Scientist: A leucine on one of the target's helices sits in the middle of this site, beside a strand. The target is an HPr-family phosphocarrier from Desulfobulbus: MKTCACDLVVGNRRGVHSRVATRLAGIAAEFGVVLSISRADETVDCSSILDVLALALVEGTNLTLRADGDRAEGALQAALVLLTSQDDS

The starting nanobody, numbered sequentially along its chain, is: QVQLVESGGGLVQAGGSLRLSCAASGSISDDYLNGWYRQAPGKQRDFLAVIANPRSRGYADSVKGRFTISRDNAKNTAYLQMNSLKVEDTAVYYCAAFGISPSDYEYWGQGTQVTVSS

Computed backbone of the complex, before any changes:
């Protein structure tokens, strides 16, 4: 069981909108990990697209991303790329 | 082509510190991730740290608080500051650079040996 976390700043100019939240849930599923986001002591499981959207994560928001599972490092890296990229492409 | 060269490894006593450097040469994009990994004999390669930018950094829980990743973009050089070293930190340390796009490049250094004596 591996665990890792990163602090990051949301880079997407439109924030973590529905397409990004869907991709984030997909990463958690593909890697078979528990992927969670924490902001201001509020933590949500990224498998819940609606819970992620409810955080209203806009460009410039500081958050902590945590991954727990055997493939946690790969999931963290993929999510870091997704969340810090300025565009959806 | 991009080449990554690690430096700063060596022999250190337990409790000591080392700073590893990873210099990138060649044509590399303006946006990329740097990562640090290690591999002890007979073990799989372990993730240690990743950096996308000064405000976006991640660590394996096993090294959080002892290791710090940083990057000097002007020099295309990533660093790993390792404090409070333990014998179990003995390994070959590798740096990596990953492109931001999903199908982008992946480059690895040749590795640098870190040996921690008790």
């Amino acid at each position: 069981m591996k665990t890792c976390a990163c602090d990051l700043v949301v880079g997407n100019r439109r924030g973590v909108h529905s397409r990004v939240a869907t991709r984030l849930a997909g990463i958690a599923a593909e890697f078979g990990v528990v992927l969670s986001i924490s902001r201001a002591d509020e933590t949500v499981d990224c498998s819940s697209i609606l819970d992620v959207l409810a955080l209203a994560l806009v460009e410039g928001t500081n958050l902590t991303l945590r991954a727990d599972g055997d493939r946690a490092e790969g999931a963290l890296q993929a999510a870091l790329v997704l969340l810090t990229s300025q565009d959806d492409s | 082509q991009v080449q990554l060269v690690e430096s700063g490894g060596g022999l250190v006593q337990a409790g000591g510190s080392l700073r590893l450097s990873c210099a990138a040469s060649g044509s590399i994009s303006d946006d990329y991730l740097n990562g640090w990994y290690r591999q002890a004999p007979g073990k799989q390669r372990d993730f240690l740290a990743v950096i996308a930018n000064p405000r976006s950094r991640g660590y394996a829980d096993s090294v959080k608080g002892r290791f710090t990743i940083s990057r000097d973009n002007a020099k295309n050089t990533a660093y790993l500051q390792m404090n409070s070293l333990k014998v179990e930190d003995t390994a070959v340390y590798y740096c990596a650079a990953f492109g931001i796009s999903p199908s982008d490049y992946e480059y690895w250094g040749q590795g640098t040996q870190v040996t921690v004596s008790s």

Colleague: That is the target's Leu80, touched by the binder's Val50 and Ala52. The binder's CDR2 also runs along the target strand, forming backbone hydrogen bonds. All structures and outcomes here are computed rather than measured, so real binding may differ.

Scientist: The first trial is R55G. The binder's Arg55, in CDR2, rests against target Val9. How does the mutation affect affinity?

Colleague: Predicted affinity falls sharply, and no reliable binding pose emerges. Glycine removes the side chain covering Val9 and may also loosen the loop.

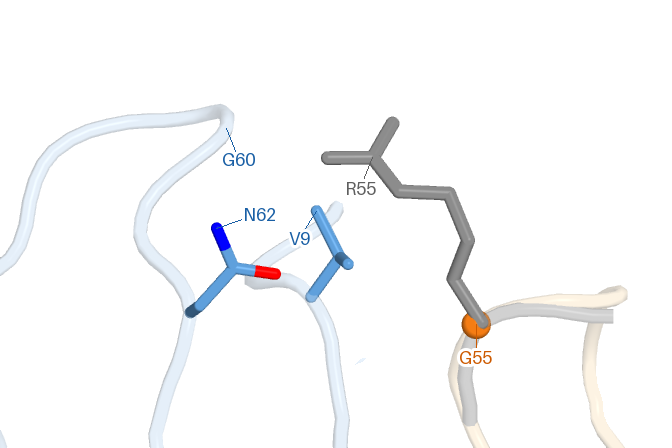
R55G near target Val9, Gly60 and Asn62, with the old side chain gray, the new one orange and target residues blue. Each close-up shows one of several predicted models, with close polar atoms joined by dashes; only those that persist from model to model count as bonds in the text.

Scientist: Next is L33A/S56R/R57L. Leu33 in CDR1 touches target Gln77 and Val81. Ser56 touches target Leu8 and hydrogen-bonds to Val9's backbone, while Arg57 pairs backbones with target Asp7. Good idea or bad?

Colleague: Bad; predicted binding drops steeply, with no dependable pose. Lost helix packing or crowding at position 56 could be responsible, but the mutations cannot be separated.

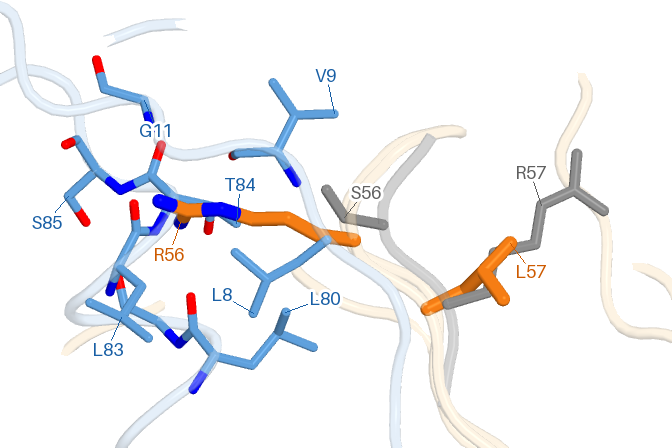
S56R and R57L laid onto the earlier pose, near target Leu8, Val9, Leu80 and Thr84.

Scientist: R55I/R57Y/Y59F changes the residues meeting target Val9, Asp7 and Ala5, the last through Tyr59's backbone hydrogen bond. Is the association less stable?

Colleague: Yes, it is predicted to be far less stable, and the binder has no clear placement. Backbone bonds need no particular side chain in principle, but these replacements may together disturb the loop's shape.

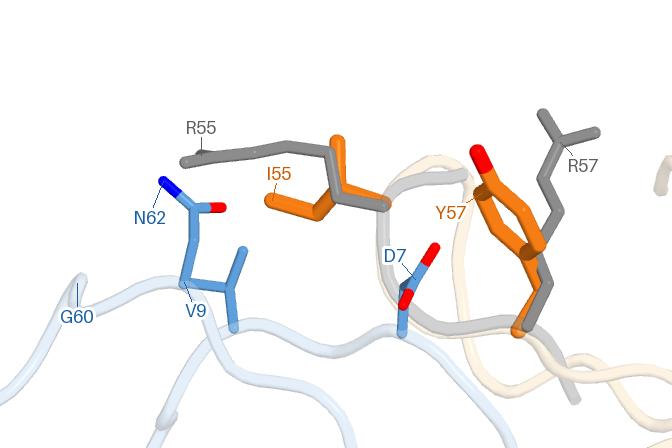
R55I and R57Y near target Asp7, Val9 and Asn62.

Scientist: Suppose I order G58V. Gly58 in CDR2 just grazes target Ala5 and Cys6. Would it bind better or worse?

Colleague: Much worse in the prediction, without a credible pose. This glycine lies between two residues that pair with the target strand, where a branched side chain probably has no room.

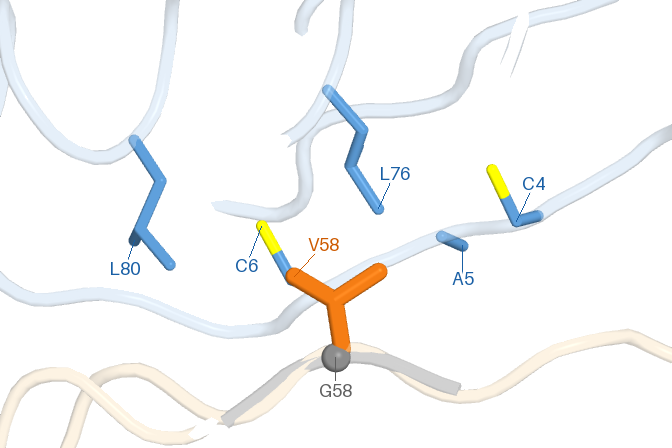
G58V laid onto the earlier pose, near target Cys4, Ala5, Cys6, Leu76 and Leu80.

Scientist: What is your verdict on N53Q/R55Q/S56D? Asn53 brushes target Thr84, and the other two meet Val9 and Leu8.

Colleague: Strongly unfavourable; computed binding goes down and the pose becomes uncertain. Burying aspartate's charge beside Leu8 could be costly, though no single mutation can be blamed.

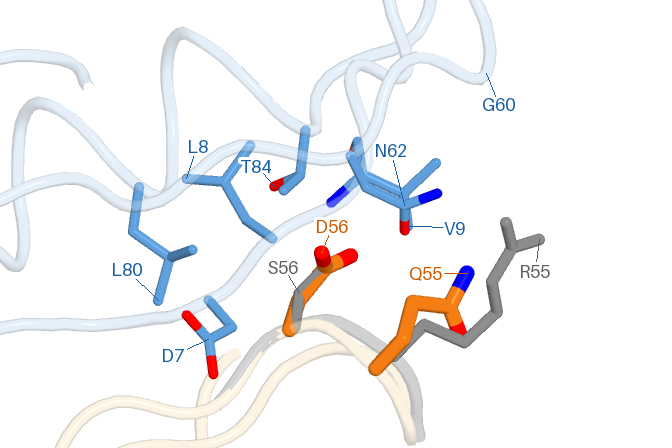
S56D and R55Q laid onto the earlier pose, near target Asp7, Leu8, Val9 and Asn62.

Scientist: Take Y59L, at the tyrosine whose backbone bonds to target Ala5. Is the effect on affinity positive, negative or null?

Colleague: Negative, as modelled. The backbone bond survives, so the contacts don't explain the loss. Perhaps a flat ring suits the strand's surface better than a branched chain. The starting sequence remains the working design.

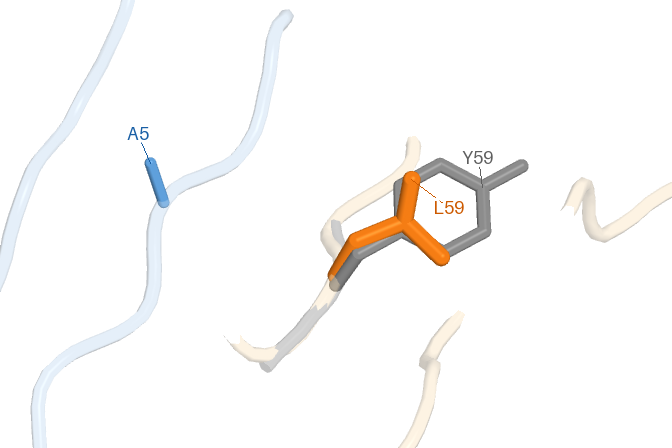
Y59L beside target Ala5.

Scientist: Now evaluate F98H. Phe98 in CDR3 lies against target Gln77.

Colleague: Predicted affinity increases, and F98H enters the working design. His98 makes only faint contact with Gln77, but the binder's framework Tyr37 gains a hydrogen bond to it. A smaller, more polar ring may let that amide find a partner.

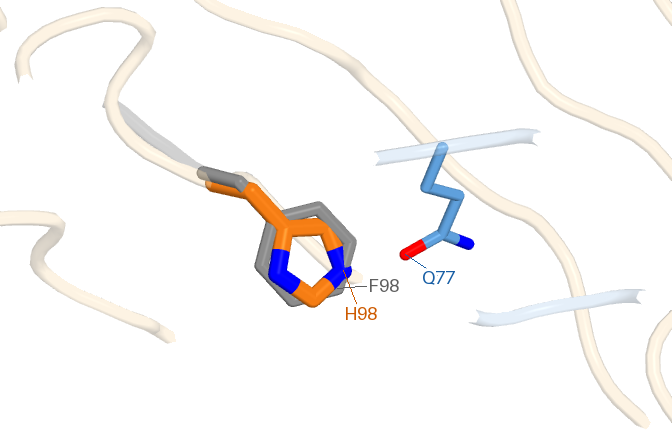
F98H beside target Gln77.

Scientist: How about Y59W, again replacing the tyrosine paired with target Ala5: good idea or bad?

Colleague: Good; predicted affinity rises greatly, and the working design takes it on. Trp59 keeps the backbone bond and also packs against target Ala5, Cys6 and Asp7. Its broad indole probably covers the strand as neither tyrosine nor leucine can.

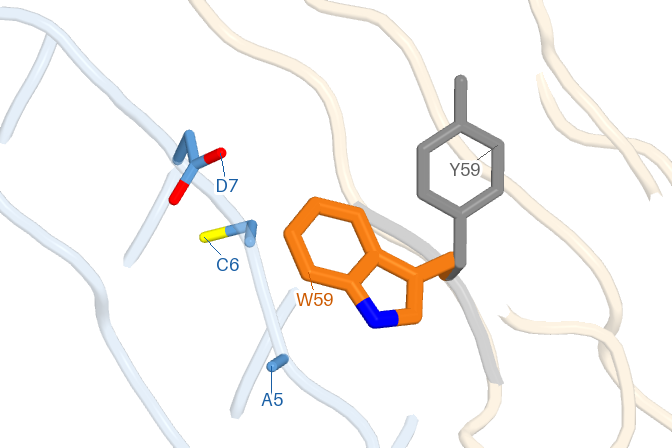
Y59W along target Ala5, Cys6 and Asp7.

Scientist: Does A52L make the association less stable? Ala52 in CDR2 touches target Leu80.

Colleague: No, computed stability is about the same, so the mutation is left out. Leu52 meets target Thr84 instead. Meanwhile the binder's Leu33 leaves Val81, Val50 leaves Leu80, and Ser56 loses its bond to Val9. The added bulk seems to trade contacts around.

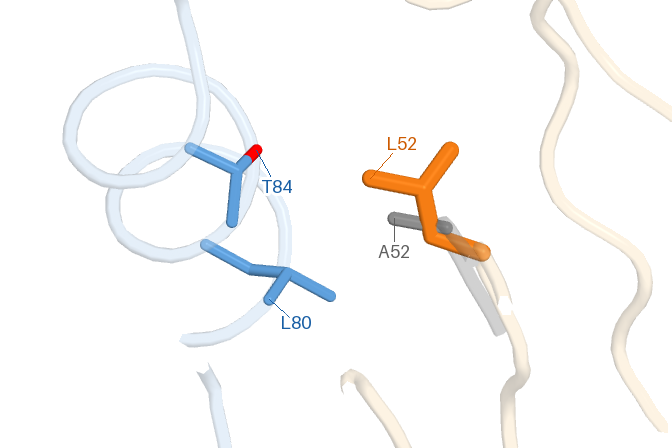
A52L near target Leu80 and Thr84.

Scientist: Would L33W/R55H/R57M bind better or worse than the working design? The old residues contact target Val81, Val9 and Asp7, respectively.

Colleague: Far worse by prediction, with no trustworthy pose. Tryptophan might crowd the helix, or histidine might be a poor substitute over Val9; this trial cannot tell us which mutation matters.

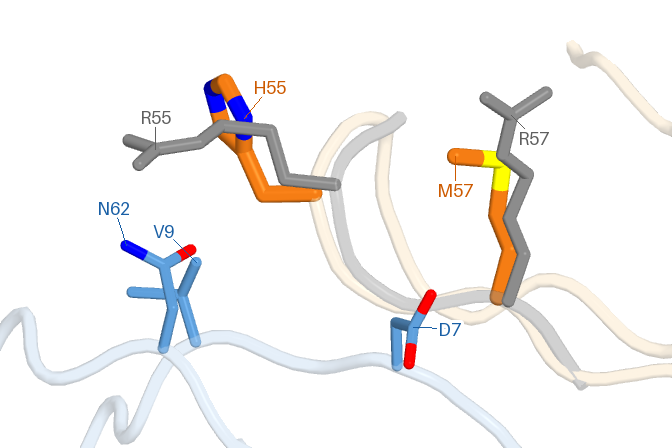
R55H and R57M near target Asp7, Val9 and Asn62.

Scientist: Your verdict on V50F/R57F/I100M? Val50 touches target Leu80, Arg57 pairs with Asp7, and Ile100 in CDR3 sits against Val81.

Colleague: Neutral; predicted binding is flat, and none is kept. Phe50 reaches target Cys6, Leu76, Gln77 and Leu80. Phe57 retains the backbone bond and adds packing on Asp7, while Met100 stays on Val81. However, the binder's Leu33 shifts from Val81 to Gln77, Tyr37 loses its bond to Gln77, and Ala52 leaves Leu80. Gains and losses may cancel.

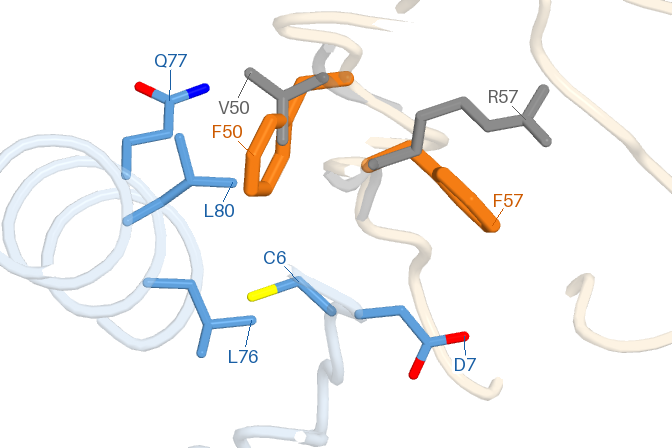
V50F and R57F near target Cys6, Asp7, Leu76, Gln77 and Leu80.

Scientist: G99D changes a CDR3 glycine with no lasting target contact. Positive, negative or null?

Colleague: Null for predicted affinity, so Gly99 stays. Aspartate makes no lasting contact either, presumably leaving its charge in solvent.

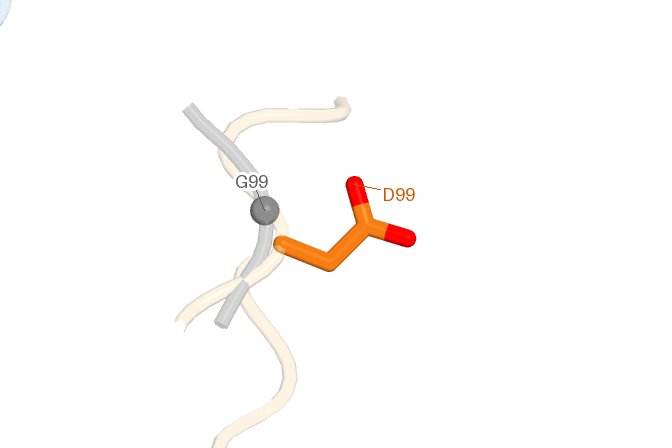
G99D, with no target residue close enough to be drawn.

Scientist: Evaluate A52L/H98R/E106Q. Ala52 touches target Leu80, His98 grazes Gln77, and Glu106 in CDR3 has no consistent contact.

Colleague: Affinity is predicted to increase, and all three join the working design. Arg98 hydrogen-bonds to target Gln77, Leu52 meets Thr84, and Gln106 remains out of contact. The binder's Val50 moves from Leu80 to Gln77, Tyr37 gives up its Gln77 bond, and Leu33 leaves Val81. Since A52L alone was neutral, arginine's reach toward the amide is a plausible explanation, but it is not isolated from the other changes.

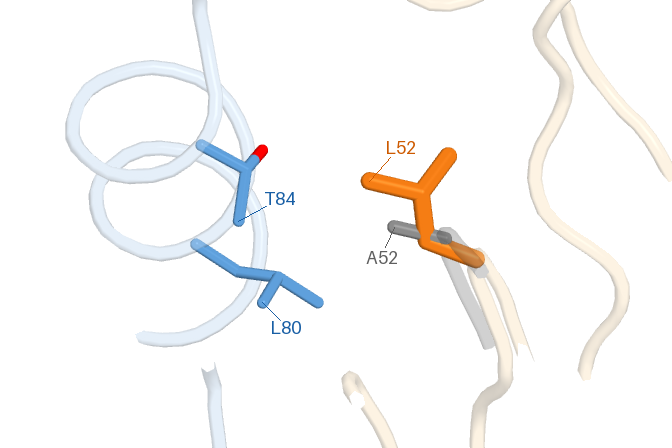
A52L, from the triple variant, near target Leu80 and Thr84.

Scientist: Is R55K a good idea? Arg55 now both covers target Val9 and hydrogen-bonds to Asn62.

Colleague: Neither good nor bad; modelled binding holds steady, and arginine stays. Lysine keeps the Val9 contact without the Asn62 bond. Set beside the glycine result, that suggests a long, positively charged side chain matters more than that particular bond.

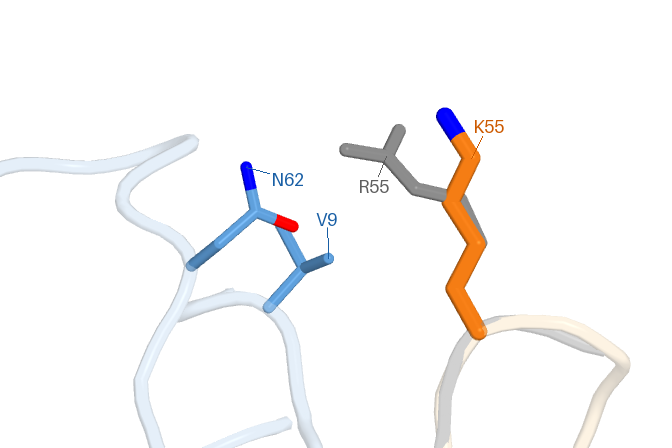
R55K near target Val9 and Asn62.

Scientist: L52G removes the side chain resting on target Thr84. Does the association become less stable?

Colleague: Yes, in the prediction, so Leu52 stays. Gly52 has no steady contact, and the binder's Val50 and Arg98 both lose hold of target Gln77. Alanine and leucine performed similarly earlier, so having some side chain here probably helps seat the binder against the helix.

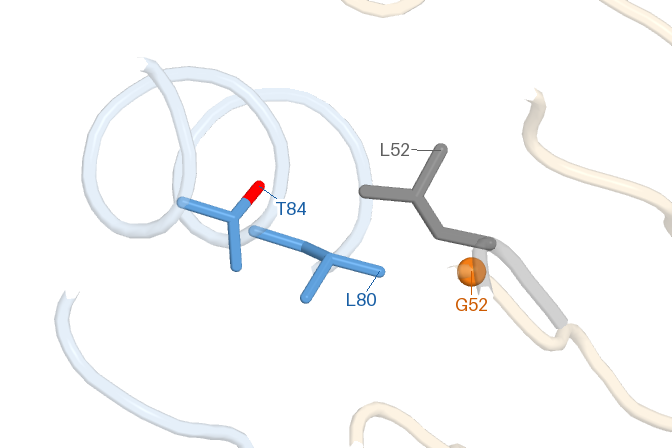
L52G near target Leu80 and Thr84.

Scientist: Would S56Y bind better or worse? Ser56 currently nestles against target Leu8.

Colleague: Predicted binding is much worse. Tyr56 touches target Leu8, Val9, Leu80 and Thr84, and the binder's Leu33 gains Gln77. Yet Leu52 loses Thr84, Arg55 loses Val9, and framework Asp61 loses its hydrogen bond to target Thr3. The ring apparently wedges between strand and helix, displacing its neighbours.

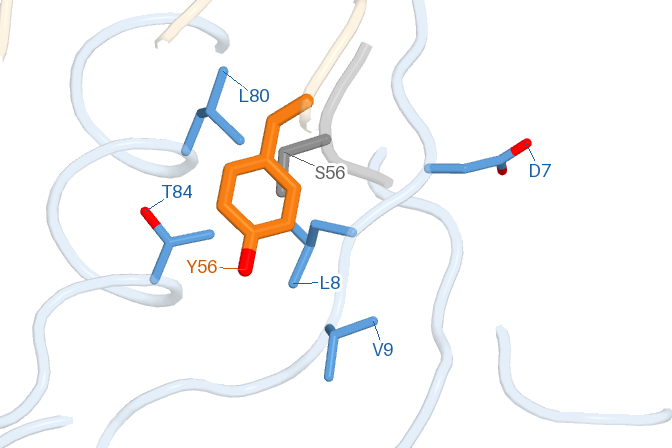
S56Y near target Asp7, Leu8, Val9, Leu80 and Thr84.

Scientist: Which design is best overall?

Colleague: The one carrying A52L/Y59W/F98R/E106Q. It has a confidently modelled interface and is predicted to bind far better than the start. Its sequence is: QVQLVESGGGLVQAGGSLRLSCAASGSISDDYLNGWYRQAPGKQRDFLAVILNPRSRGWADSVKGRFTISRDNAKNTAYLQMNSLKVEDTAVYYCAARGISPSDYQYWGQGTQVTVSS

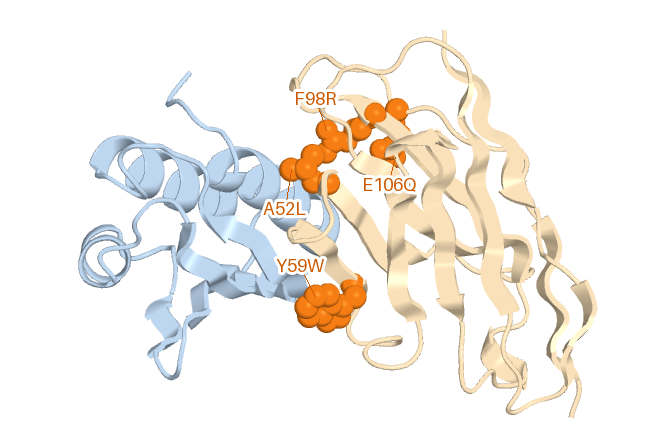
The whole final complex, with the target pale blue, the binder pale orange and side chains that differ from the start as orange spheres.

Scientist: So what does this target want from a binder?

Colleague: The predictions favour backbone pairing from binder positions 57, 59 and 61 to target Asp7, Ala5 and Thr3, with tryptophan at 59 covering the strand. Nearby they favour glycine at 58, a small residue such as serine at 56, and arginine or lysine at 55 over Val9. The binder's framework contributes too: Asp61 forms a salt bridge with target Arg66, Phe47 packs against Cys4 and Glu73, and Tyr37 hydrogen-bonds to Glu73.

Along the helix, they favour a polar residue at 98 facing Gln77, and nonpolar side chains at 50, 52 and 100, which end up against Gln77, Thr84 and Val81. They argue against glycine at 52 or 55, leucine at 59, and added bulk at 56 or 58. Extra contacts bring no predicted benefit when they cost the neighbouring residues theirs.